Designing a nanobody against a gamma-glutamylcyclotransferase

How can a binder grip a surface where greasy and aromatic side chains lie among charges of both signs? This site on a Methylococcaceae gamma-glutamylcyclotransferase poses that problem across its helices, loops and a strand. All structures and binding outcomes here come from computation, and none is measured.

Target: MPLNLNRLFVYGSLKRGTDHPMHKRMLRFCSFLEPARMQGYLYQLEGYPGAVQTGDDQWIQGELYRIEQAVGLFDLLDGYEECSKAFKPPHEYTREAIEVITESGQQLRAWVYLYNFSITGRQRIASGCY

Starting nanobody: QVQLQESGGGLVQPGGSLRLSCAASGDIFFINAVGWYRQAPGHQRELVAVKGVKGKPRYTESVKGRFTISRDNARKMVYLQMNSLKPEDTAVYYCNARLLVEVGGRIIKGDYWGQGTQVTVSS

Predicted complex (target, then binder):
Amino acid sequence: MPLNLNRLFVYGSLKRGTDHPMHKRMLRFCSFLEPARMQGYLYQLEGYPGAVQTGDDQWIQGELYRIEQAVGLFDLLDGYEECSKAFKPPHEYTREAIEVITESGQQLRAWVYLYNFSITGRQRIASGCY
Amino acid sequence: QVQLQESGGGLVQPGGSLRLSCAASGDIFFINAVGWYRQAPGHQRELVAVKGVKGKPRYTESVKGRFTISRDNARKMVYLQMNSLKPEDTAVYYCNARLLVEVGGRIIKGDYWGQGTQVTVSS
Repeated sequence: MPLNLNRLFVYGSLKRGTDHPMHKRMLRFCSFLEPARMQGYLYQLEGYPGAVQTGDDQWIQGELYRIEQAVGLFDLLDGYEECSKAFKPPHEYTREAIEVITESGQQLRAWVYLYNFSITGRQRIASGCY
Repeated sequence: QVQLQESGGGLVQPGGSLRLSCAASGDIFFINAVGWYRQAPGHQRELVAVKGVKGKPRYTESVKGRFTISRDNARKMVYLQMNSLKPEDTAVYYCNARLLVEVGGRIIKGDYWGQGTQVTVSS
């Protein structure tokens, strides 16, 4: 169980260079570190992506952030992803600690929001880049 | 200071429609979830509708298909469109919001309620 995990991996609308307002909001609580990648398949959903973790040689390209204020960050993001205690299960996304590989080559653990529903009929984003 | 103010209640005939509005004001950083609750005399306050940011609205069974919750984040407004009203819908309706608010340079989580608006459906 990760007791002092202070990294966040994002792969979709929360990345730099999007027009998504949540990117600016999350920066109140965290700061950009570097690009990173995780093993997984990326799927196109209704206007946003979902990541499913795998051990296959398939990669999702994303960004790693240092968490500066964990309580505020998770109050924001668990609410946004509708997986806080205020939302009745089942949740479309769950927050999990997983391994990522940074652009600089480090292997470390980060929090990530993984898609938790069926991917049947969903279009895969083969590039792994949203 | 965060405040929620409901409006749009009133007297309506069975089968009629009303649109409730809720205006949120104050130093709001983010609106996580909005909802409408109601309370009839002698009853506990019950959930009517709730809407997060991304997911579909959720409704109590007795109002499904008749009521629609919506939110306008730019105007900080929450709405409840109530169609096909029945006498059992008579109640005080309360706006609820789960917010992140800025207090003294800090962001904190809060759960806020309006003062209520009366809806009366007379047969």

Numbering runs sequentially along each chain. Every swap is in the nanobody's binding loops (CDRs), and target residues are marked as such. Each variant is made from and compared with the template, the best design so far.

Problem. What follows from p.Phe29Leu/p.Leu100Met, in CDR1 and CDR3?

Solution. Predicted affinity is far lower. In the template, Phe29 rests against target Arg25 and Phe29, and Leu100 against target Asp75 and Leu76. The variant has no reliable pose. Losing a broad ring or gaining a more flexible chain could each loosen the packing.

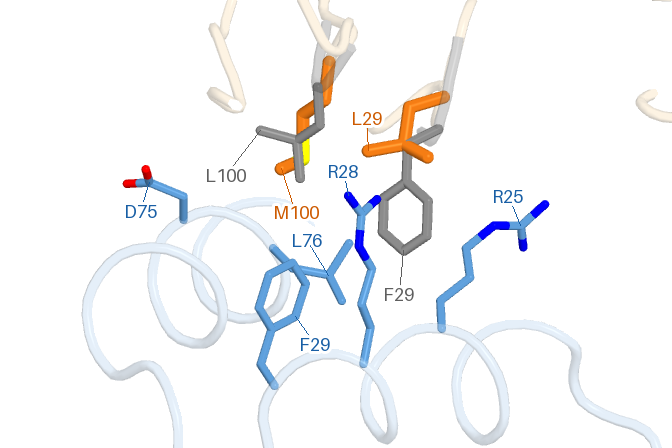
The swaps p.Phe29Leu/p.Leu100Met by target Arg25, Phe29, Asp75 and Leu76, with old side chains gray, new ones orange and target residues blue. The close-ups each come from a single predicted structure, whose polar contacts are dashed; the text counts only contacts that most of the models share.

Problem. How does p.Phe30Pro/p.Ile107Leu/p.Lys109Pro fare?

Solution. It is much less likely to bind, by the model, and cannot be placed with confidence. Phe30 normally covers target Met22, Arg25, Leu76 and Tyr80; Ile107 meets target Arg28 and Phe29; Lys109 pairs with target Asp75. Prolines remove the ring and the charge and may distort both loops, though no single swap can be blamed.

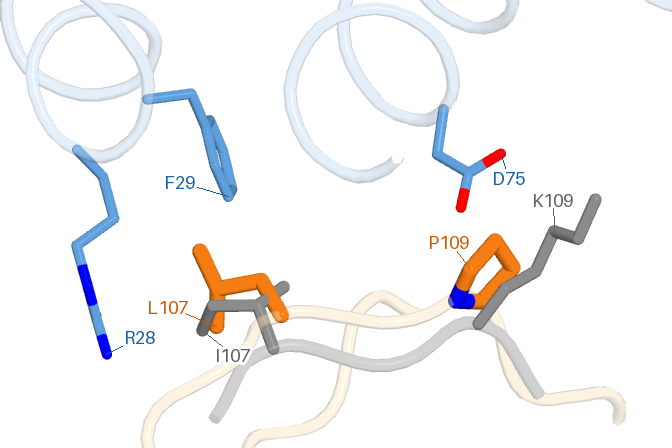
The swaps p.Ile107Leu/p.Lys109Pro, overlaid on the template's pose, by target Arg28, Phe29 and Asp75.

Problem. Two serines arrive with p.Gly52Ser/p.Ile107Ser. What is the effect?

Solution. The pair is expected to reduce affinity sharply, and no dependable pose emerges. Gly52 in CDR2 only grazes target Glu82 and Phe87. Serine might crowd that spot, while at 107 it offers little nonpolar surface to target Arg28 and Phe29.

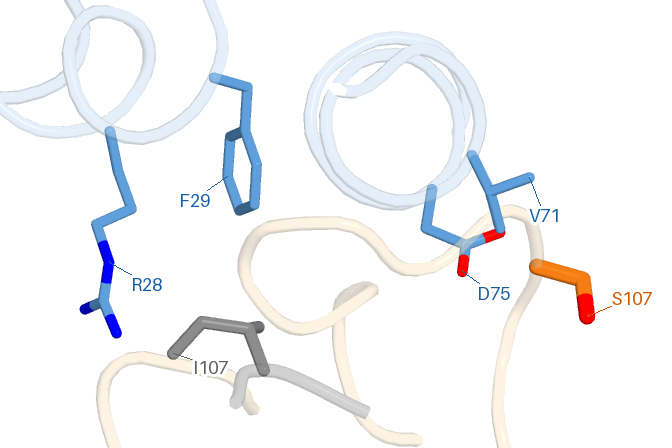
The swap p.Ile107Ser, overlaid on the template's pose, near target Arg28 and Phe29.

Problem. What about p.Phe29Leu/p.Asn32Thr, both in CDR1?

Solution. This is computed to be highly unfavorable, leaving the binding geometry uncertain. The template's Asn32 hydrogen-bonds to the backbone of target Asp75 and lies against target Gly79. Threonine may not reach as far, but the loss of the ring at 29 could also be responsible.

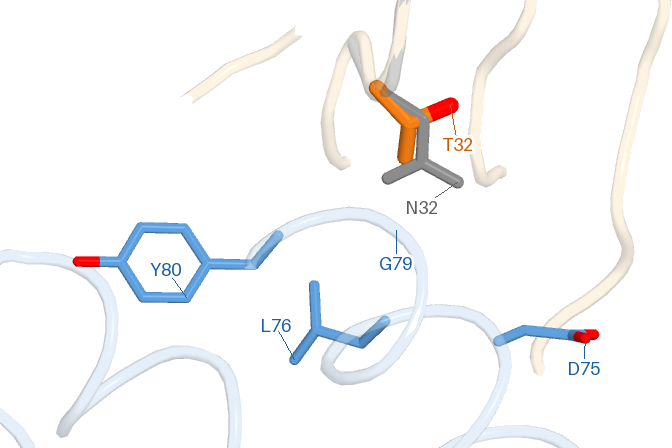
The swap p.Asn32Thr, overlaid on the template's pose, by target Asp75 and Gly79.

Problem. Does p.Arg98Ile/p.Gly105Ala, in CDR3, alter the prediction?

Solution. Predicted affinity is about the same, and the template stays. Ile98 leans on target Ala86 as arginine does, while Ala105 gives up glycine's backbone hydrogen bond to target Arg28. Neither that bond nor the positive charge seems essential.

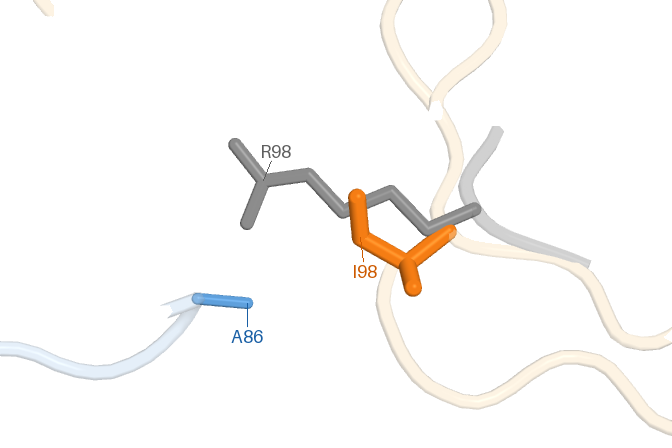
The swap p.Arg98Ile beside target Ala86.

Problem. What happens when p.Arg98Asp/p.Lys109Leu replaces two basic residues in CDR3?

Solution. The variant is expected to be a far stronger binder and becomes the template. Asp98 scarcely reaches target Ala86, and Leu109 keeps lysine's packing against target Asp75 without the salt bridge. These reduced contacts do not explain the gain. Leucine may be cheaper to bury, or the loop may benefit from less positive charge; the two swaps share the credit.

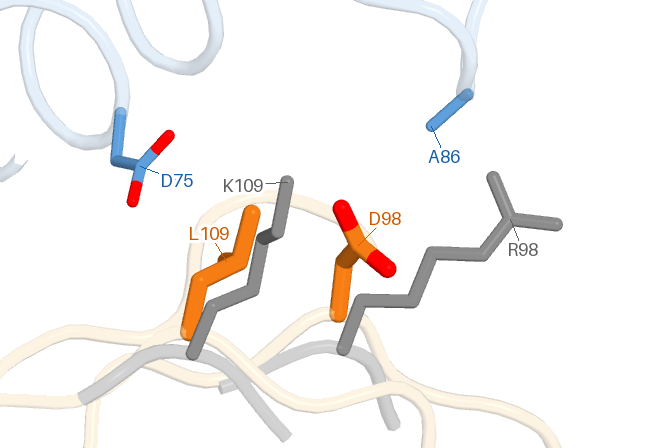
The swaps p.Arg98Asp/p.Lys109Leu by target Ala86 and Asp75.

Problem. What does p.Phe29Trp do in CDR1?

Solution. It is expected to enhance affinity and is carried forward. Trp29 keeps the packing on target Arg25 and Phe29, extends it to target Arg28 and Leu76, and adds a backbone hydrogen bond to target Arg25. The wider coverage plausibly outweighs two losses elsewhere: Val53's backbone bond to target Glu82 and Leu100's contact with target Asp75.

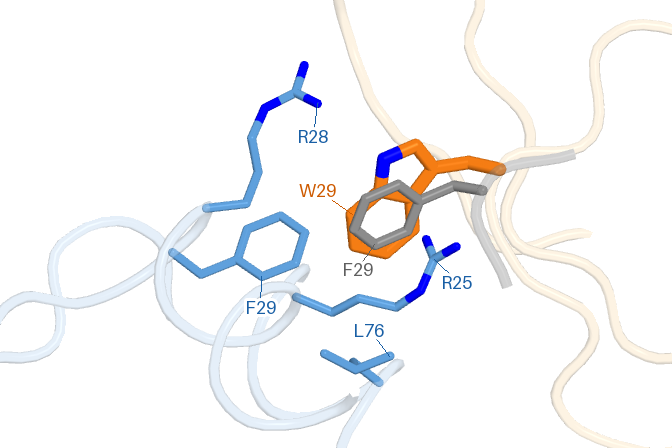
The swap p.Phe29Trp among target Arg25, Arg28, Phe29 and Leu76.

Problem. How does p.Trp29Phe/p.Asn32Ser/p.Val53Asn, spanning CDR1 and CDR2, compare?

Solution. Predicted affinity is higher, so this is the new template. Phe29 still covers target Arg25, Arg28 and Phe29 but loses tryptophan's other contacts, and Ser32 gives up the bond to target Asp75. Asn53 stays against target Tyr80 and restores the backbone bond to target Glu82. Phe30 regains target Tyr80 and Leu100 regains target Asp75, while Gly105 loses its bond to target Arg28. The loops may sit better overall, which does not show that phenylalanine itself beats tryptophan.

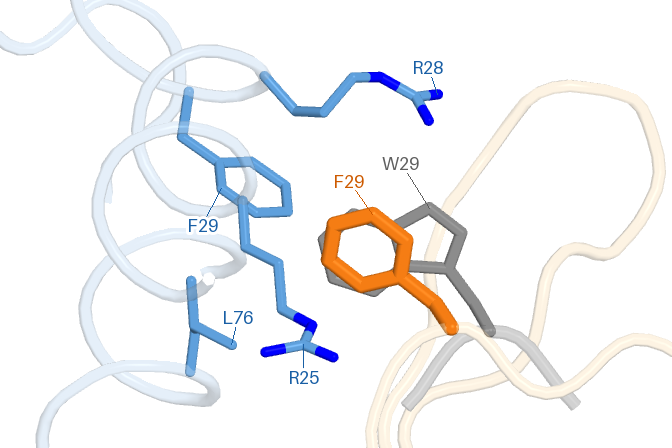
The swap p.Trp29Phe among target Arg25, Arg28, Phe29 and Leu76.

Problem. What results from p.Lys54Tyr/p.Gly55Glu in CDR2?

Solution. Predicted affinity is much lower. Lys54 packs against target Tyr80, Glu81 and Tyr93 and forms a salt bridge with that glutamate. Tyr54 trades the bridge for hydrogen bonds to target His20 and Tyr80, while Glu55 sits near target Glu82 and Glu92. Backbone bonds to target Glu82 survive, so lost attraction and added repulsion are the likely causes.

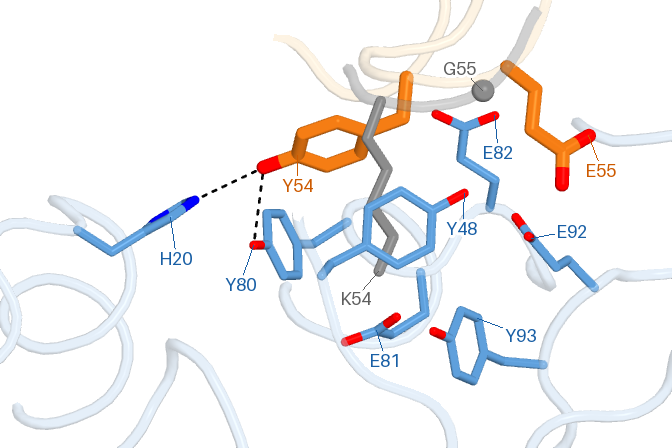
The swaps p.Lys54Tyr/p.Gly55Glu by target His20, Tyr80, Glu81, Glu82 and Glu92.

Problem. What is the effect of p.Arg58Lys in CDR2?

Solution. The swap is computed to be roughly neutral and is not kept. Arginine hydrogen-bonds to the backbone of target Lys88 and Pro90, which lysine merely brushes. Those bonds appear dispensable, at least while the positive charge remains.

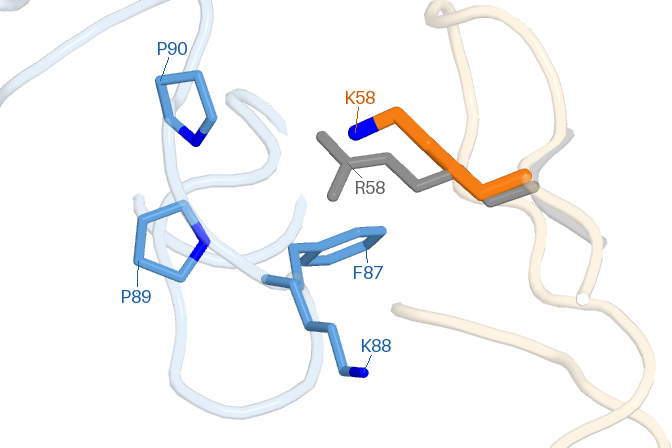
The swap p.Arg58Lys beside target Lys88 and Pro90.

Problem. How do the smaller CDR3 residues of p.Asp98Gly/p.Leu100Val perform?

Solution. The variant is expected to be a much weaker binder, with no trustworthy pose. Valine may fall short of target Asp75 and Leu76, which Leu100 reaches. Asp98 makes little contact, but glycine there could loosen the loop.

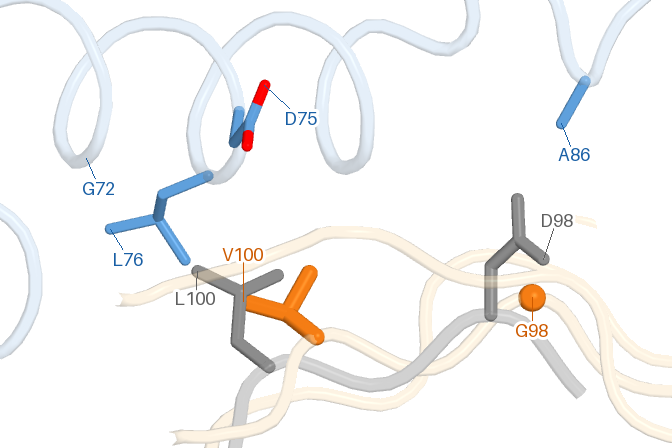
The swaps p.Asp98Gly/p.Leu100Val by target Ala86, Asp75 and Leu76.

Problem. What does p.Ile107Asp do in CDR3?

Solution. It is computed to be strongly unfavorable, and the model finds no settled pose. Aspartate might seem a partner for target Arg28, but Ile107 packs against both that residue and target Phe29. This lone swap suggests that the spot needs nonpolar bulk more than a complementary charge.

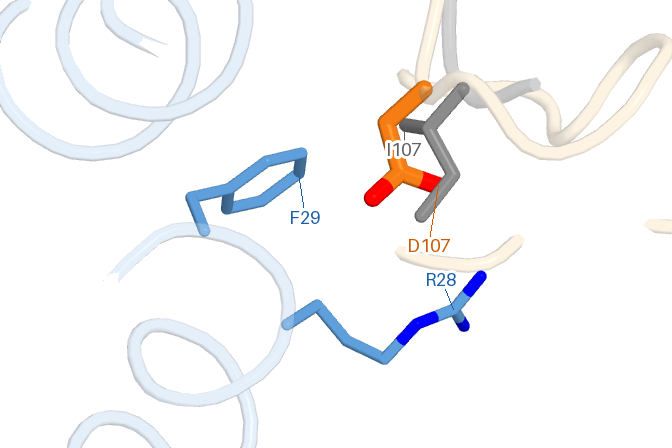
The swap p.Ile107Asp, overlaid on the template's pose, by target Arg28 and Phe29.

Problem. How does p.Gly52Arg/p.Arg58Ser/p.Asp98Ile fare?

Solution. By the model, it is far less likely to bind, and its placement is unresolved. Arg52 may be too bulky beside target Glu82 and Phe87, and Ser58 is probably too short to bond with the target backbone. Isoleucine at 98 was tolerated earlier, though in place of arginine, so the cause remains open.

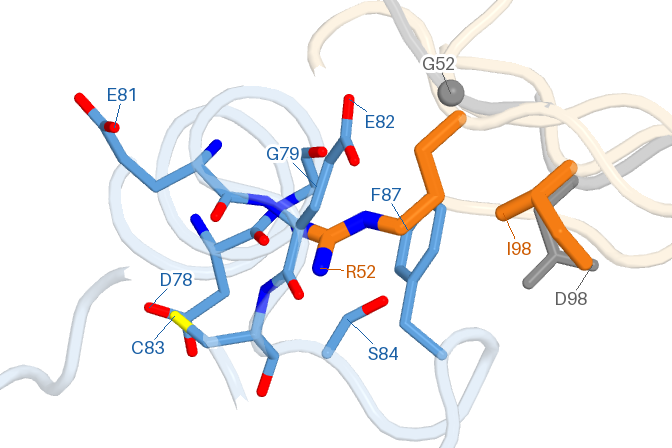
The swaps p.Gly52Arg/p.Asp98Ile, overlaid on the template's pose, near target Glu82 and Phe87.

Problem. What follows from p.Phe29Leu/p.Arg58Glu/p.Ile107Val, one swap in each CDR?

Solution. Together they are expected to reduce affinity greatly. Leu29 only skims target Arg25, Arg28 and Phe29, and Glu58 makes no lasting contact. Val107 retains isoleucine's partners, so the other two swaps are the likelier culprits.

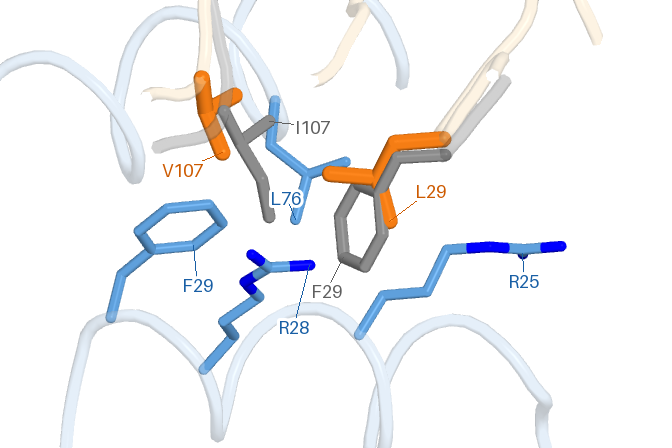
The swaps p.Phe29Leu/p.Ile107Val by target Arg25, Arg28 and Phe29.

Problem. What is predicted for p.Lys54Asn/p.Gly55Tyr/p.Asp98Val?

Solution. Predicted affinity is lower. Tyr55 spreads over target Tyr48, Glu81, Glu82, Glu92 and Tyr93 and hydrogen-bonds to target Glu81. However, Asn54 exchanges the salt bridge for a bond to target Tyr80's backbone, and Asn53 loses its packing on that tyrosine. Val98, like aspartate, hardly meets target Ala86. The added surface apparently fails to repay the losses.

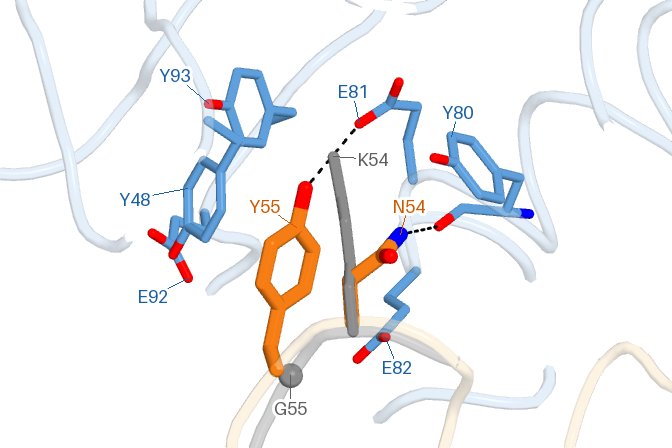
The swaps p.Lys54Asn/p.Gly55Tyr by target Tyr48, Tyr80, Glu81, Glu82 and Tyr93.

Problem. How do the larger side chains of p.Lys54Arg/p.Gly55Phe/p.Leu109Trp compare?

Solution. The variant is expected to be a weaker binder. Arg54 keeps the salt bridge but no longer packs against target Glu81 or Tyr93. Phe55 contacts target Tyr48, Glu82, Glu92 and Tyr93, Trp109 stays on target Asp75, and Asp98 now rests on target Ala86. The contacts offer no clear explanation, though covering acidic groups with a ring may be costly.

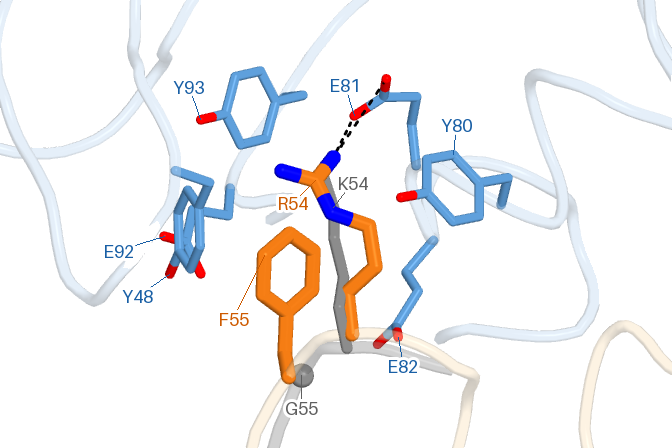
The swaps p.Lys54Arg/p.Gly55Phe by target Tyr48, Glu81, Glu82, Glu92 and Tyr93.

The best design overall carries p.Asn32Ser/p.Val53Asn/p.Arg98Asp/p.Lys109Leu. Its interface is confidently modelled, and its predicted affinity is far higher than at the start.

Final nanobody: QVQLQESGGGLVQPGGSLRLSCAASGDIFFISAVGWYRQAPGHQRELVAVKGNKGKPRYTESVKGRFTISRDNARKMVYLQMNSLKPEDTAVYYCNADLLVEVGGRIILGDYWGQGTQVTVSS

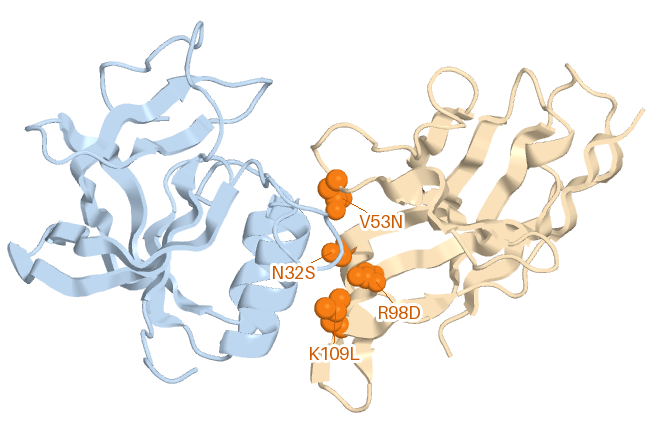
The whole final complex, with the target pale blue, the nanobody pale orange and side chains that differ from the start as orange spheres.

The predictions favor a binder that covers the target's helical patch with nonpolar side chains: an aromatic ring at 29 and isoleucine at 107 against target Arg28 and Phe29, phenylalanine at 30 over target Met22, Leu76 and Tyr80, and leucines at 100 and 109 by target Asp75. Leu109 is favored together with Asp98, and Ser32 together with Asn53. Charge is best placed at Lys54, opposite target Glu81, with the backbone of 53 to 55 bonding to target Glu82. Glu102 pairs with target Arg28 but is untested, and either arginine or lysine serves at 58.

The clearest thing to avoid is aspartate at 107. On evidence from combined swaps only, the predictions also disfavor leucine at 29, replacing Leu100, prolines at 30 and 109, acids at 55 or 58, and side chains in place of the glycines at 52 and 55.